Designing a minibinder for a Terrisporobacter flavodoxin domain

How can one small protein cover both oily and charged ground? This site on a flavodoxin domain-containing protein from Terrisporobacter offers nonpolar helix side chains, a strand with backbone groups to satisfy, and several acids. All structures and binding effects here are computed, and no binder has been made or tested.

Target sequence: MPYDKKIAIVYKSKYGCTMKYAGWLAIKLNADLYEVADVGRWDLLKYKTIIFGSPIYNSQIYLRDYLEDKYNIIKNKNIVLFCVSMNLQSKEDIVEYNFKDEDIKNKIKFFFLQGCINFNSLSRLDKVKIKKCINKNLSFEITNLEKNMNIDRSDKHTITPIINYVLDKTY

Starting binder: MSKHKIKIKFPAGKPSKKLKEEIAKALRKKFPKKIEEIHVSILKKRVILAIALRNGDSVFGELPKKSNKGLAKKIVKKVKKLIQ

Backbone model:
């Protein structure tokens, strides 16, 4: 039998490289690729596995509200969320801060990936917010942001665990 | 030269066979050697491009979409920018 598509990737991009990770995954998994704003009301129903990609800013997973809103429609599917951040602090603290419902937390498989900053795409307000979040460390990232340089810490190899998990759960 | 066939896929969306063939033809004509694989996601308000280059690099981008009119030409222009 011809194989129906089983995997969707839905990403939200504001700043950084969430789209880059989503694109690498789409090629490797031959998955359907959506930006979250373009997902129709019923588009997700045909997939066995849905991979969500979201940036984290100020400890907030930007797809949190979307996932909570759609959960009852997709809860019987394999749900993966990869989170992209320049600061990979405690993963458990981020999950607890964003998701209060134990059923949702237990149904989602979380991955945490190193991010990027595209300085030219930042608003003036967001430049100030990002600078405040990282200025405490006087790090290489602070120096590059002050010089208006892009920072890209993405690592293609970090998608391999996601690929392995998704293939195991989908096929 | 004609032996180097780009893998072209249309994940997500539901473009017509005619539109898919038009886009594929244009991409193969303009980029016979650089692209190994390209995914063209034609969605309601945008096109998402995921491109694997033959040198091992990958590039990604999107363009706004109002209609399918002239879409193959717009996609070719965007791909050219992305792989320059």
């Amino acid at each position: 039998m011809p194989y129906d598509k089983k995997i969707a990737i839905v990403y939200k991009s504001k700043y950084g490289c969430t789209m880059k990770y989503a694109g690498w995954l789409a090629i490797k998994l031959n998955a359907d690729l959506y930006e979250v704003a373009d997902v129709g009301r019923w588009d997700l129903l045909k997939y066995k596995t849905i991979i969500f990609g979201s940036p984290i800013y100020n400890s907030q997973i930007y797809l949190r509200d979307y996932l909570e809103d759609k959960y009852n429609i997709i809860k019987n599917k394999n749900i993966v969320l990869f989170c992209v951040s320049m600061n990979l602090q405690s993963k458990e603290d981020i999950v607890e801060y964003n998701f209060k419902d134990e059923d949702i937390k237990n149904k989602i498989k979380f991955f945490f990936l190193q991010g990027c900053i595209n300085f030219n795409s930042l608003s003036r307000l967001d430049k100030v917010k990002i600078k405040k979040c990282i200025n405490k460390n006087l790090s290489f990232e602070i120096t590059n942001l002050e010089k208006n340089m892009n920072i890209d810490r993405s690592d293609k190899h970090t998608i391999t665990p996601i690929i392995n998990y998704v293939l195991d759960k989908t096929y | 030269m004609s032996k180097h066939k780009i893998k072209i896929k249309f994940p997500a969306g539901k473009p017509s066979k005619k539109l898919k063939e038009e886009i594929a033809k244009a991409l193969r004509k303009k980029f016979p050697k650089k692209i190994e694989e390209i995914h063209v996601s034609i969605l309601k308000k945008r096109v998402i491009l995921a491109i694997a280059l033959r040198n091992g690099d990958s590039v990604f981008g999107e363009l706004p979409k109002k209609s399918n009119k002239g879409l193959a030409k717009k996609i070719v222009k965007k791909v050219k920018k992305l792989i320059q």

Substitutions always refer to the binder. Each variant is built on and compared with the working design, the best so far.

Binder Ser41 grazes target Leu33, Ala50 rests on target Ile27, and Gly61 brushes target Met19. What does p.Ser41Tyr/p.Ala50Thr/p.Gly61Tyr do?

Result: It is predicted to bind much worse, with no reliable binding mode. All three strand residues grow, so crowding is plausible.

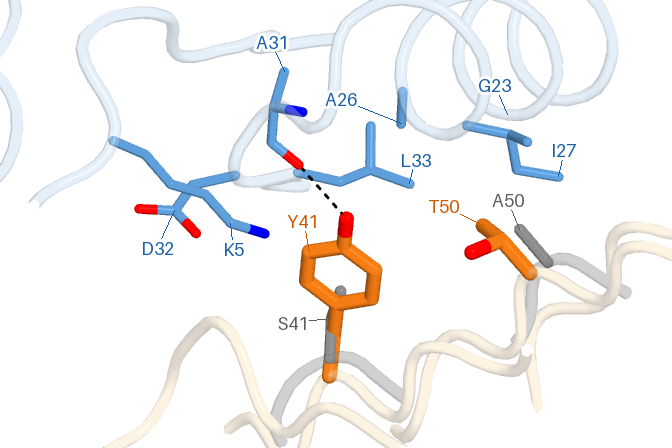
The p.Ser41Tyr/p.Ala50Thr sites near target Ile27 and Leu33, with old side chains gray, new ones orange and target residues blue. Only one of the repeated predictions is pictured each time, with dashes for its possible hydrogen bonds; the text follows the consensus of the predictions, so the two can differ.

Binder Lys14 lies near the like charge of target Lys46, Ser41 skims target Leu33, and Arg46 forms salt bridges with target Glu35 and Asp38. How does p.Lys14Ala/p.Ser41Ala/p.Arg46Lys fare?

Result: The predicted effect is strongly negative, and placement is uncertain. Removing a repulsion and keeping a positive charge at 46 evidently do not suffice; losing the serine hydroxyl may matter.

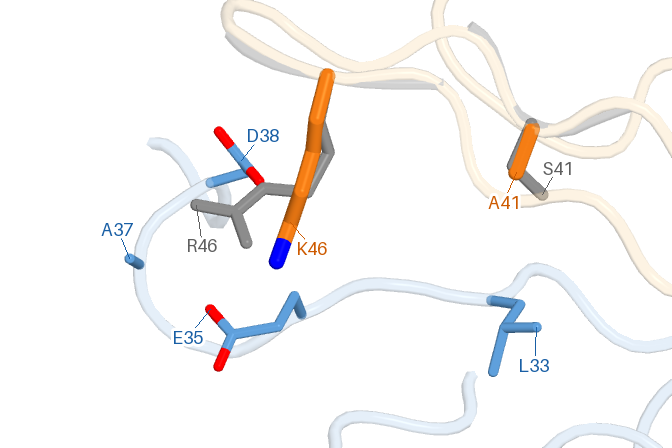
The p.Ser41Ala/p.Arg46Lys sites, superimposed beside target Leu33, Glu35 and Asp38.

Binder Leu43 lies against target Tyr34 and Asp38, Ser41 borders target Leu33, and Ser58 grazes target Trp24 and Lys156. What follows from p.Ser41Trp/p.Leu43Ile/p.Ser58Tyr?

Result: Affinity is expected to fall sharply, and no dependable complex emerges. Two aromatic rings may not fit where serines sat.

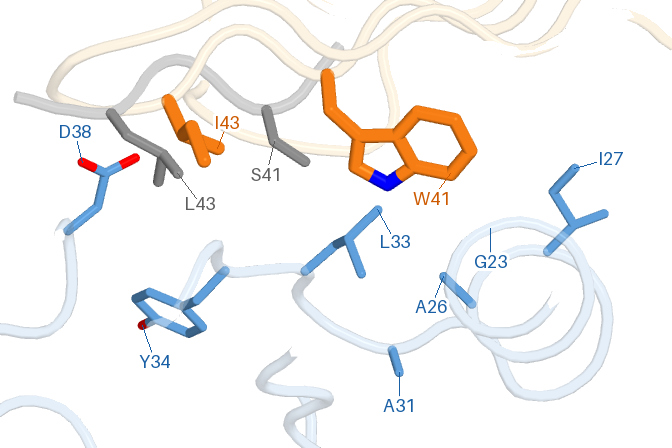
The p.Ser41Trp/p.Leu43Ile sites near target Leu33, Tyr34 and Asp38.

Binder helix residues Glu22 and Ile83 make no lasting target contact, while Arg46 pairs with target Glu35 and Asp38. What about p.Glu22Lys/p.Arg46Ile/p.Ile83Leu?

Result: This is expected to enhance affinity and becomes the working design. The salt bridges go, but binder Ile46 and Lys44 make backbone hydrogen bonds to target Asp38. Binder Lys14 also leaves its repulsive neighbor. These shifts may compensate, though the helix substitutions could contribute.

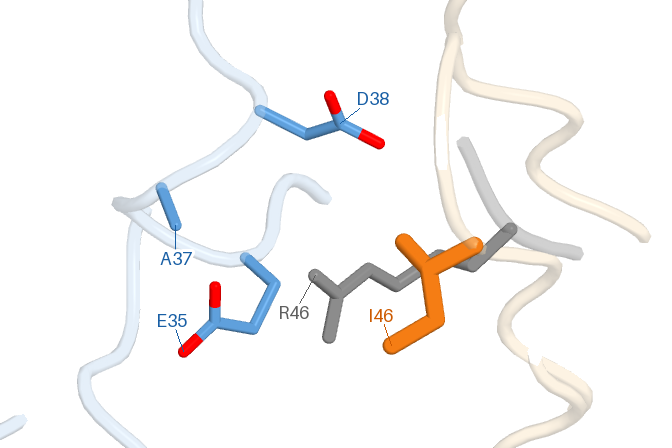
The p.Arg46Ile site beside target Glu35 and Asp38.

Binder Ala50 meets target Ile27, which Glu37 just reaches, and Ser58 skims target Trp24 and Lys156. How does p.Glu37Pro/p.Ala50Lys/p.Ser58Gly compare?

Result: Predicted binding is far worse, without a trustworthy arrangement. Proline and glycine can destabilize strands, and lysine may bury a charge against a nonpolar surface.

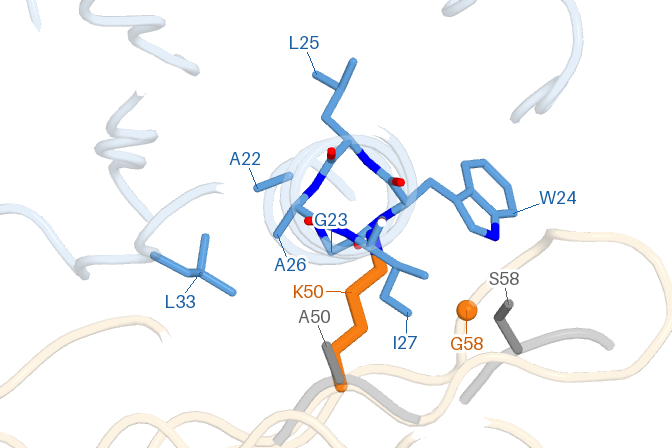
The p.Ala50Lys/p.Ser58Gly sites, superimposed near target Trp24 and Ile27.

Binder Ala12 touches target Tyr34, Gly13 has no stable contact, and Ile46 holds target Asp38. What happens with p.Ala12Ser/p.Gly13Ala/p.Ile46Arg?

Result: The predicted effect is positive, and all three are carried forward. Ser12 hydrogen-bonds to target Asp32 and the target Leu33 backbone, while Arg46 recovers both salt bridges. Either could help. Since arginine's earlier removal also accompanied a gain, its own worth remains unsettled.

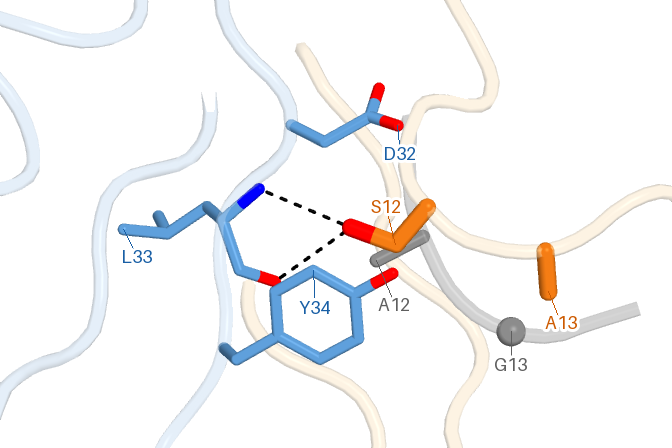
The p.Ala12Ser/p.Gly13Ala sites beside target Asp32, Leu33 and Tyr34.

Binder Ile48 nestles among target Tyr11, Leu33, Tyr34 and Glu35, while Ser41 and Gly61 brush target Leu33 and Met19, respectively. What does p.Ser41Asn/p.Ile48Val/p.Gly61Tyr bring?

Result: It is expected to reduce affinity greatly. Asn41 hydrogen-bonds to the target Leu33 backbone, but Val48 loses target Tyr34 and Glu35, and Tyr61 adds little contact. Valine may be too short for this patch.

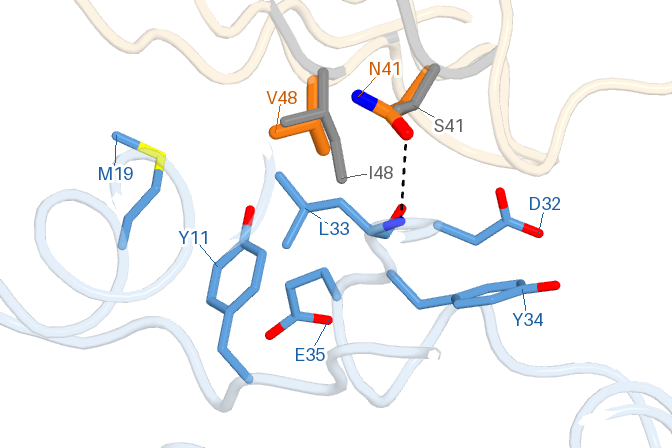
The p.Ser41Asn/p.Ile48Val sites near target Tyr11, Leu33, Tyr34 and Glu35.

Binder Glu37 grazes target Ile27, the Lys45 backbone bonds to target Asp38, and Glu62 leans on target Met19. How does p.Glu37Tyr/p.Lys45Tyr/p.Glu62Leu perform?

Result: The variant is predicted to bind much worse. Tyr45 and Leu62 keep their partners, while Tyr37 has none. Binder Lys9 and Ser12 lose hydrogen bonds to target Asn30 and Leu33, respectively, suggesting an indirect cost.

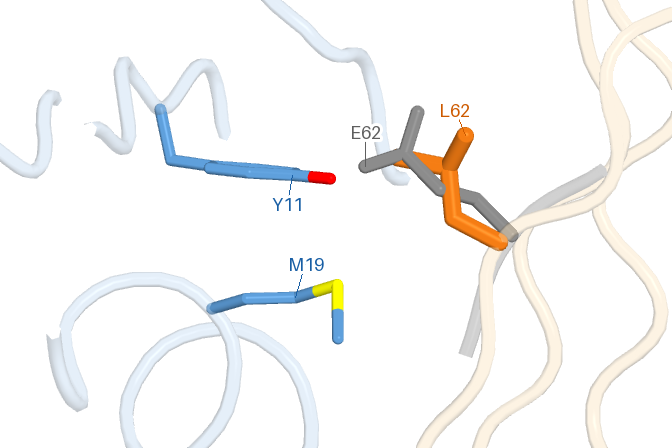
The p.Glu62Leu site beside target Tyr11 and Met19.

Binder Ser12 contacts target Asp32 through Tyr34, Lys45 bonds to target Asp38, and Phe60 covers target Met19, Lys20, Gly23 and Trp24. What comes of p.Ser12Asp/p.Lys45Asn/p.Phe60Tyr?

Result: A large loss of affinity is predicted, with no convincing placement. Asp12 may repel target Asp32, and the Tyr60 hydroxyl may be poorly accommodated against the helix.

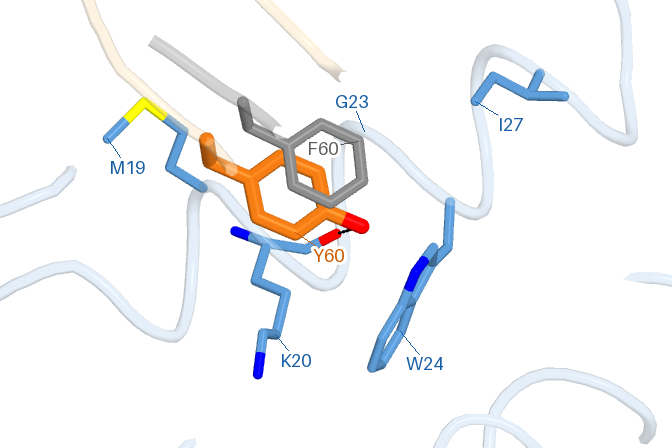
The p.Phe60Tyr site near target Met19, Lys20, Gly23 and Trp24.

Binder Pro11 rests on target Asp32, Ile48 fills the patch around target Leu33, and Ser58 borders target Trp24. What does p.Pro11Leu/p.Ile48Trp/p.Ser58Ile change?

Result: The predicted effect is strongly negative, and the binding mode is unresolved. Tryptophan may overfill the space that valine seemed to underfill, although neither was tried alone.

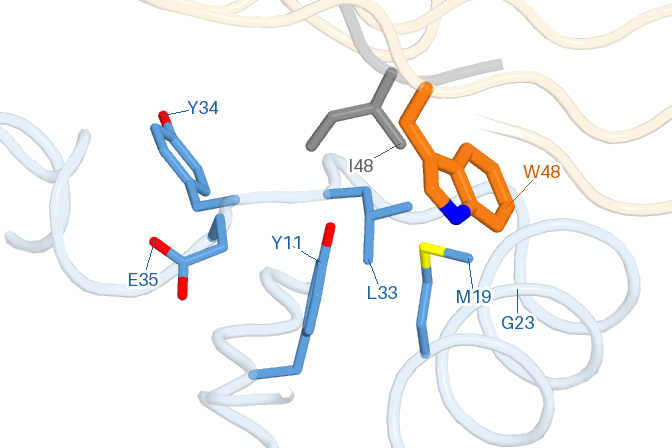
The p.Ile48Trp site among target Tyr11, Leu33, Tyr34 and Glu35.

Binder Lys9 hydrogen-bonds to target Asn30, Pro11 touches target Asp32, and Leu43 meets target Tyr34 and Asp38. How does p.Lys9Thr/p.Pro11Val/p.Leu43Ile fare?

Result: Affinity is expected to drop steeply. Val11 and Ile43 retain their partners, but Thr9 loses the hydrogen bond, probably for lack of reach. The binder Lys45 bond to target Asp38 also disappears.

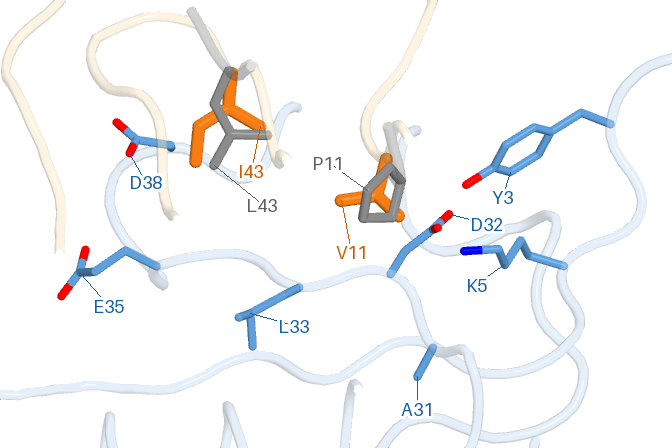
The p.Pro11Val/p.Leu43Ile sites near target Asp32 and Asp38.

Binder Lys5 and Pro32 have no persistent target contacts, whereas Leu43 spans target Tyr34 and Asp38. What follows from p.Lys5Asn/p.Pro32Gly/p.Leu43Ser?

Result: It is predicted to bind far worse. Ser43 hydrogen-bonds to target Asp38, but both it and binder Ser12 lose target Tyr34. Leucine's shape may suit that ring, and glycine may also loosen the binder's loop.

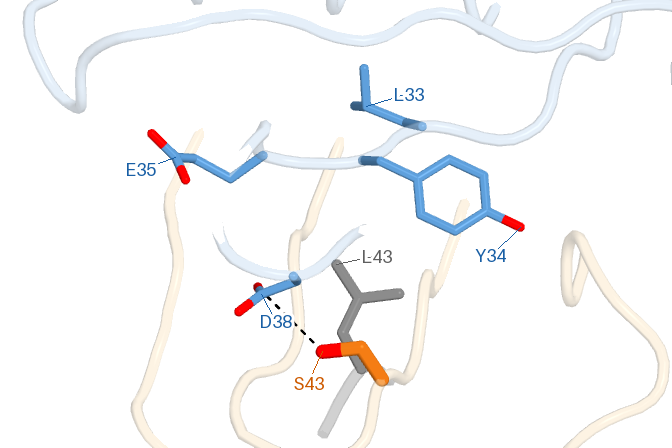
The p.Leu43Ser site beside target Tyr34 and Asp38.

Binder Ser12 lies along target Asp32 through Tyr34, Lys14 holds no target partner, and Phe60 covers the helix around target Gly23. What about p.Ser12Tyr/p.Lys14Thr/p.Phe60Ile?

Result: This is expected to reduce affinity substantially. Tyr12 loses its backbone bond to target Asp32, Ile60 loses target Lys20, and binder Ile48 slips off target Tyr34. A flat ring may cover the helix better than a branched chain.

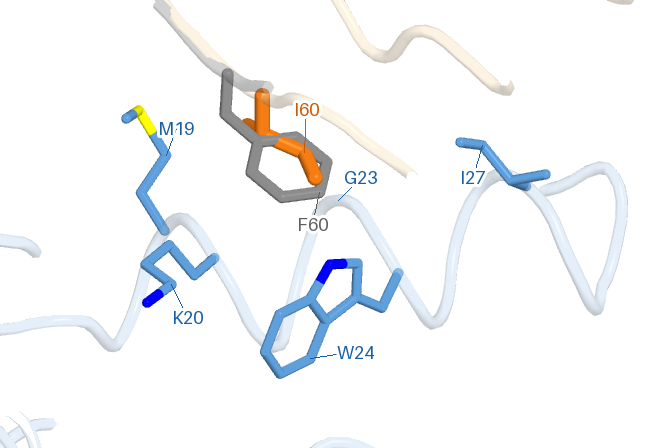
The p.Phe60Ile site near target Met19, Lys20, Gly23 and Trp24.

Binder His4 sits in a loop without a lasting target contact. What does p.His4Phe do?

Result: The variant is predicted to bind better and becomes the working design. Phe4 makes no steady contact either. Binder Lys9 gains a bond to the target Asn30 backbone and touches target Ala31 and Asp32, while Ser12 loses its bonds to target Asp32 and Leu33. The benefit belongs to this substitution, but the contacts do not reveal how it acts.

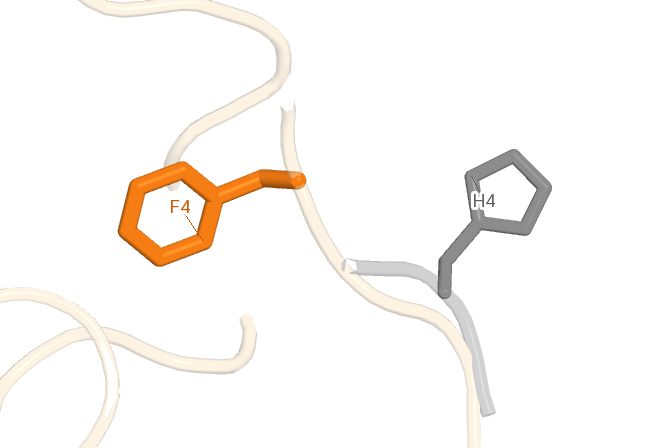
The p.His4Phe site in superimposed binders, with no target residue near enough to draw.

Binder strand residue Ala52 lightly touches target Ile27. How does p.Ala52Pro compare?

Result: The predicted effect is negative. Pro52 sits more closely against target Ile27, but binder Glu37, His39 and Ser41 lose contacts with target Ile27, Ala31 and Leu33, respectively. Lacking a backbone NH, proline may distort the sheet.

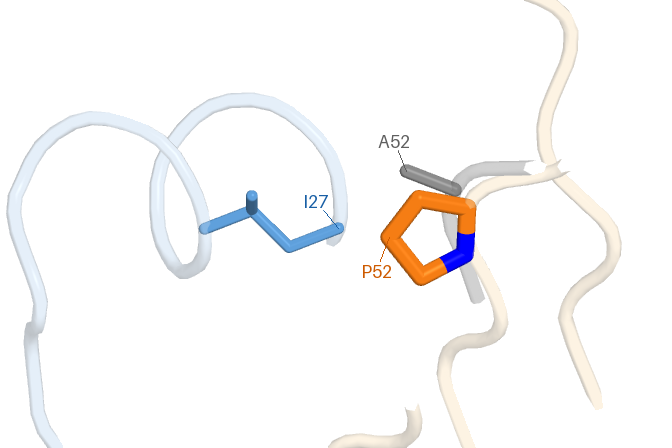
The p.Ala52Pro site beside target Ile27.

The best design overall carries p.His4Phe/p.Ala12Ser/p.Gly13Ala/p.Glu22Lys/p.Ile83Leu, with Arg46 restored. It is predicted to bind far better than the start, with a confidently modelled interface.

Final binder: MSKFKIKIKFPSAKPSKKLKEKIAKALRKKFPKKIEEIHVSILKKRVILAIALRNGDSVFGELPKKSNKGLAKKIVKKVKKLLQ

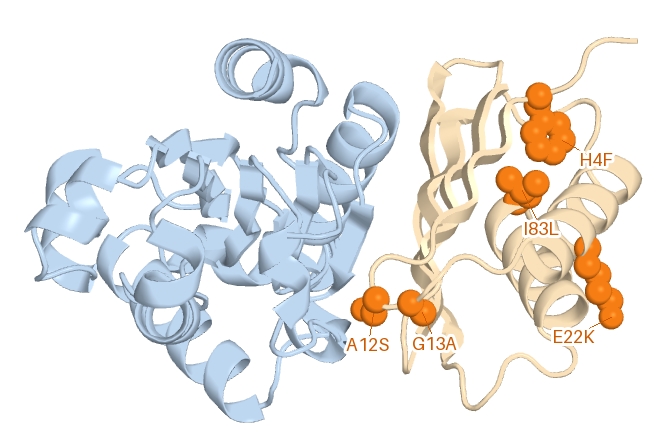
The whole final complex, with the target pale blue, the binder pale orange and side chains differing from the start as orange spheres.

What does this target want? The predictions favor nonpolar side chains of matching size: binder Phe60 over target Met19, Lys20, Gly23 and Trp24, small Ala50 against target Ile27, Ile48 among target Tyr11, Leu33 and Tyr34, and Leu43 and Pro11 at target Tyr34.

Around these, they favor polar partners. Binder Lys9 reaches target Asn30, His39 and Ser41 bond to the target Ala31 and Leu33 backbones, Ser58 bonds to target Trp24, and Ser12 now bonds to target Asp43. Binder Arg46 complements target Glu35 and Asp38, though its salt bridges appear dispensable.

The predictions disfavor bulk at binder positions 41, 50, 58 and 61, resizing Ile48, an acid at 12, and proline within strands. Most of these lessons come from combined substitutions, so they remain inferences.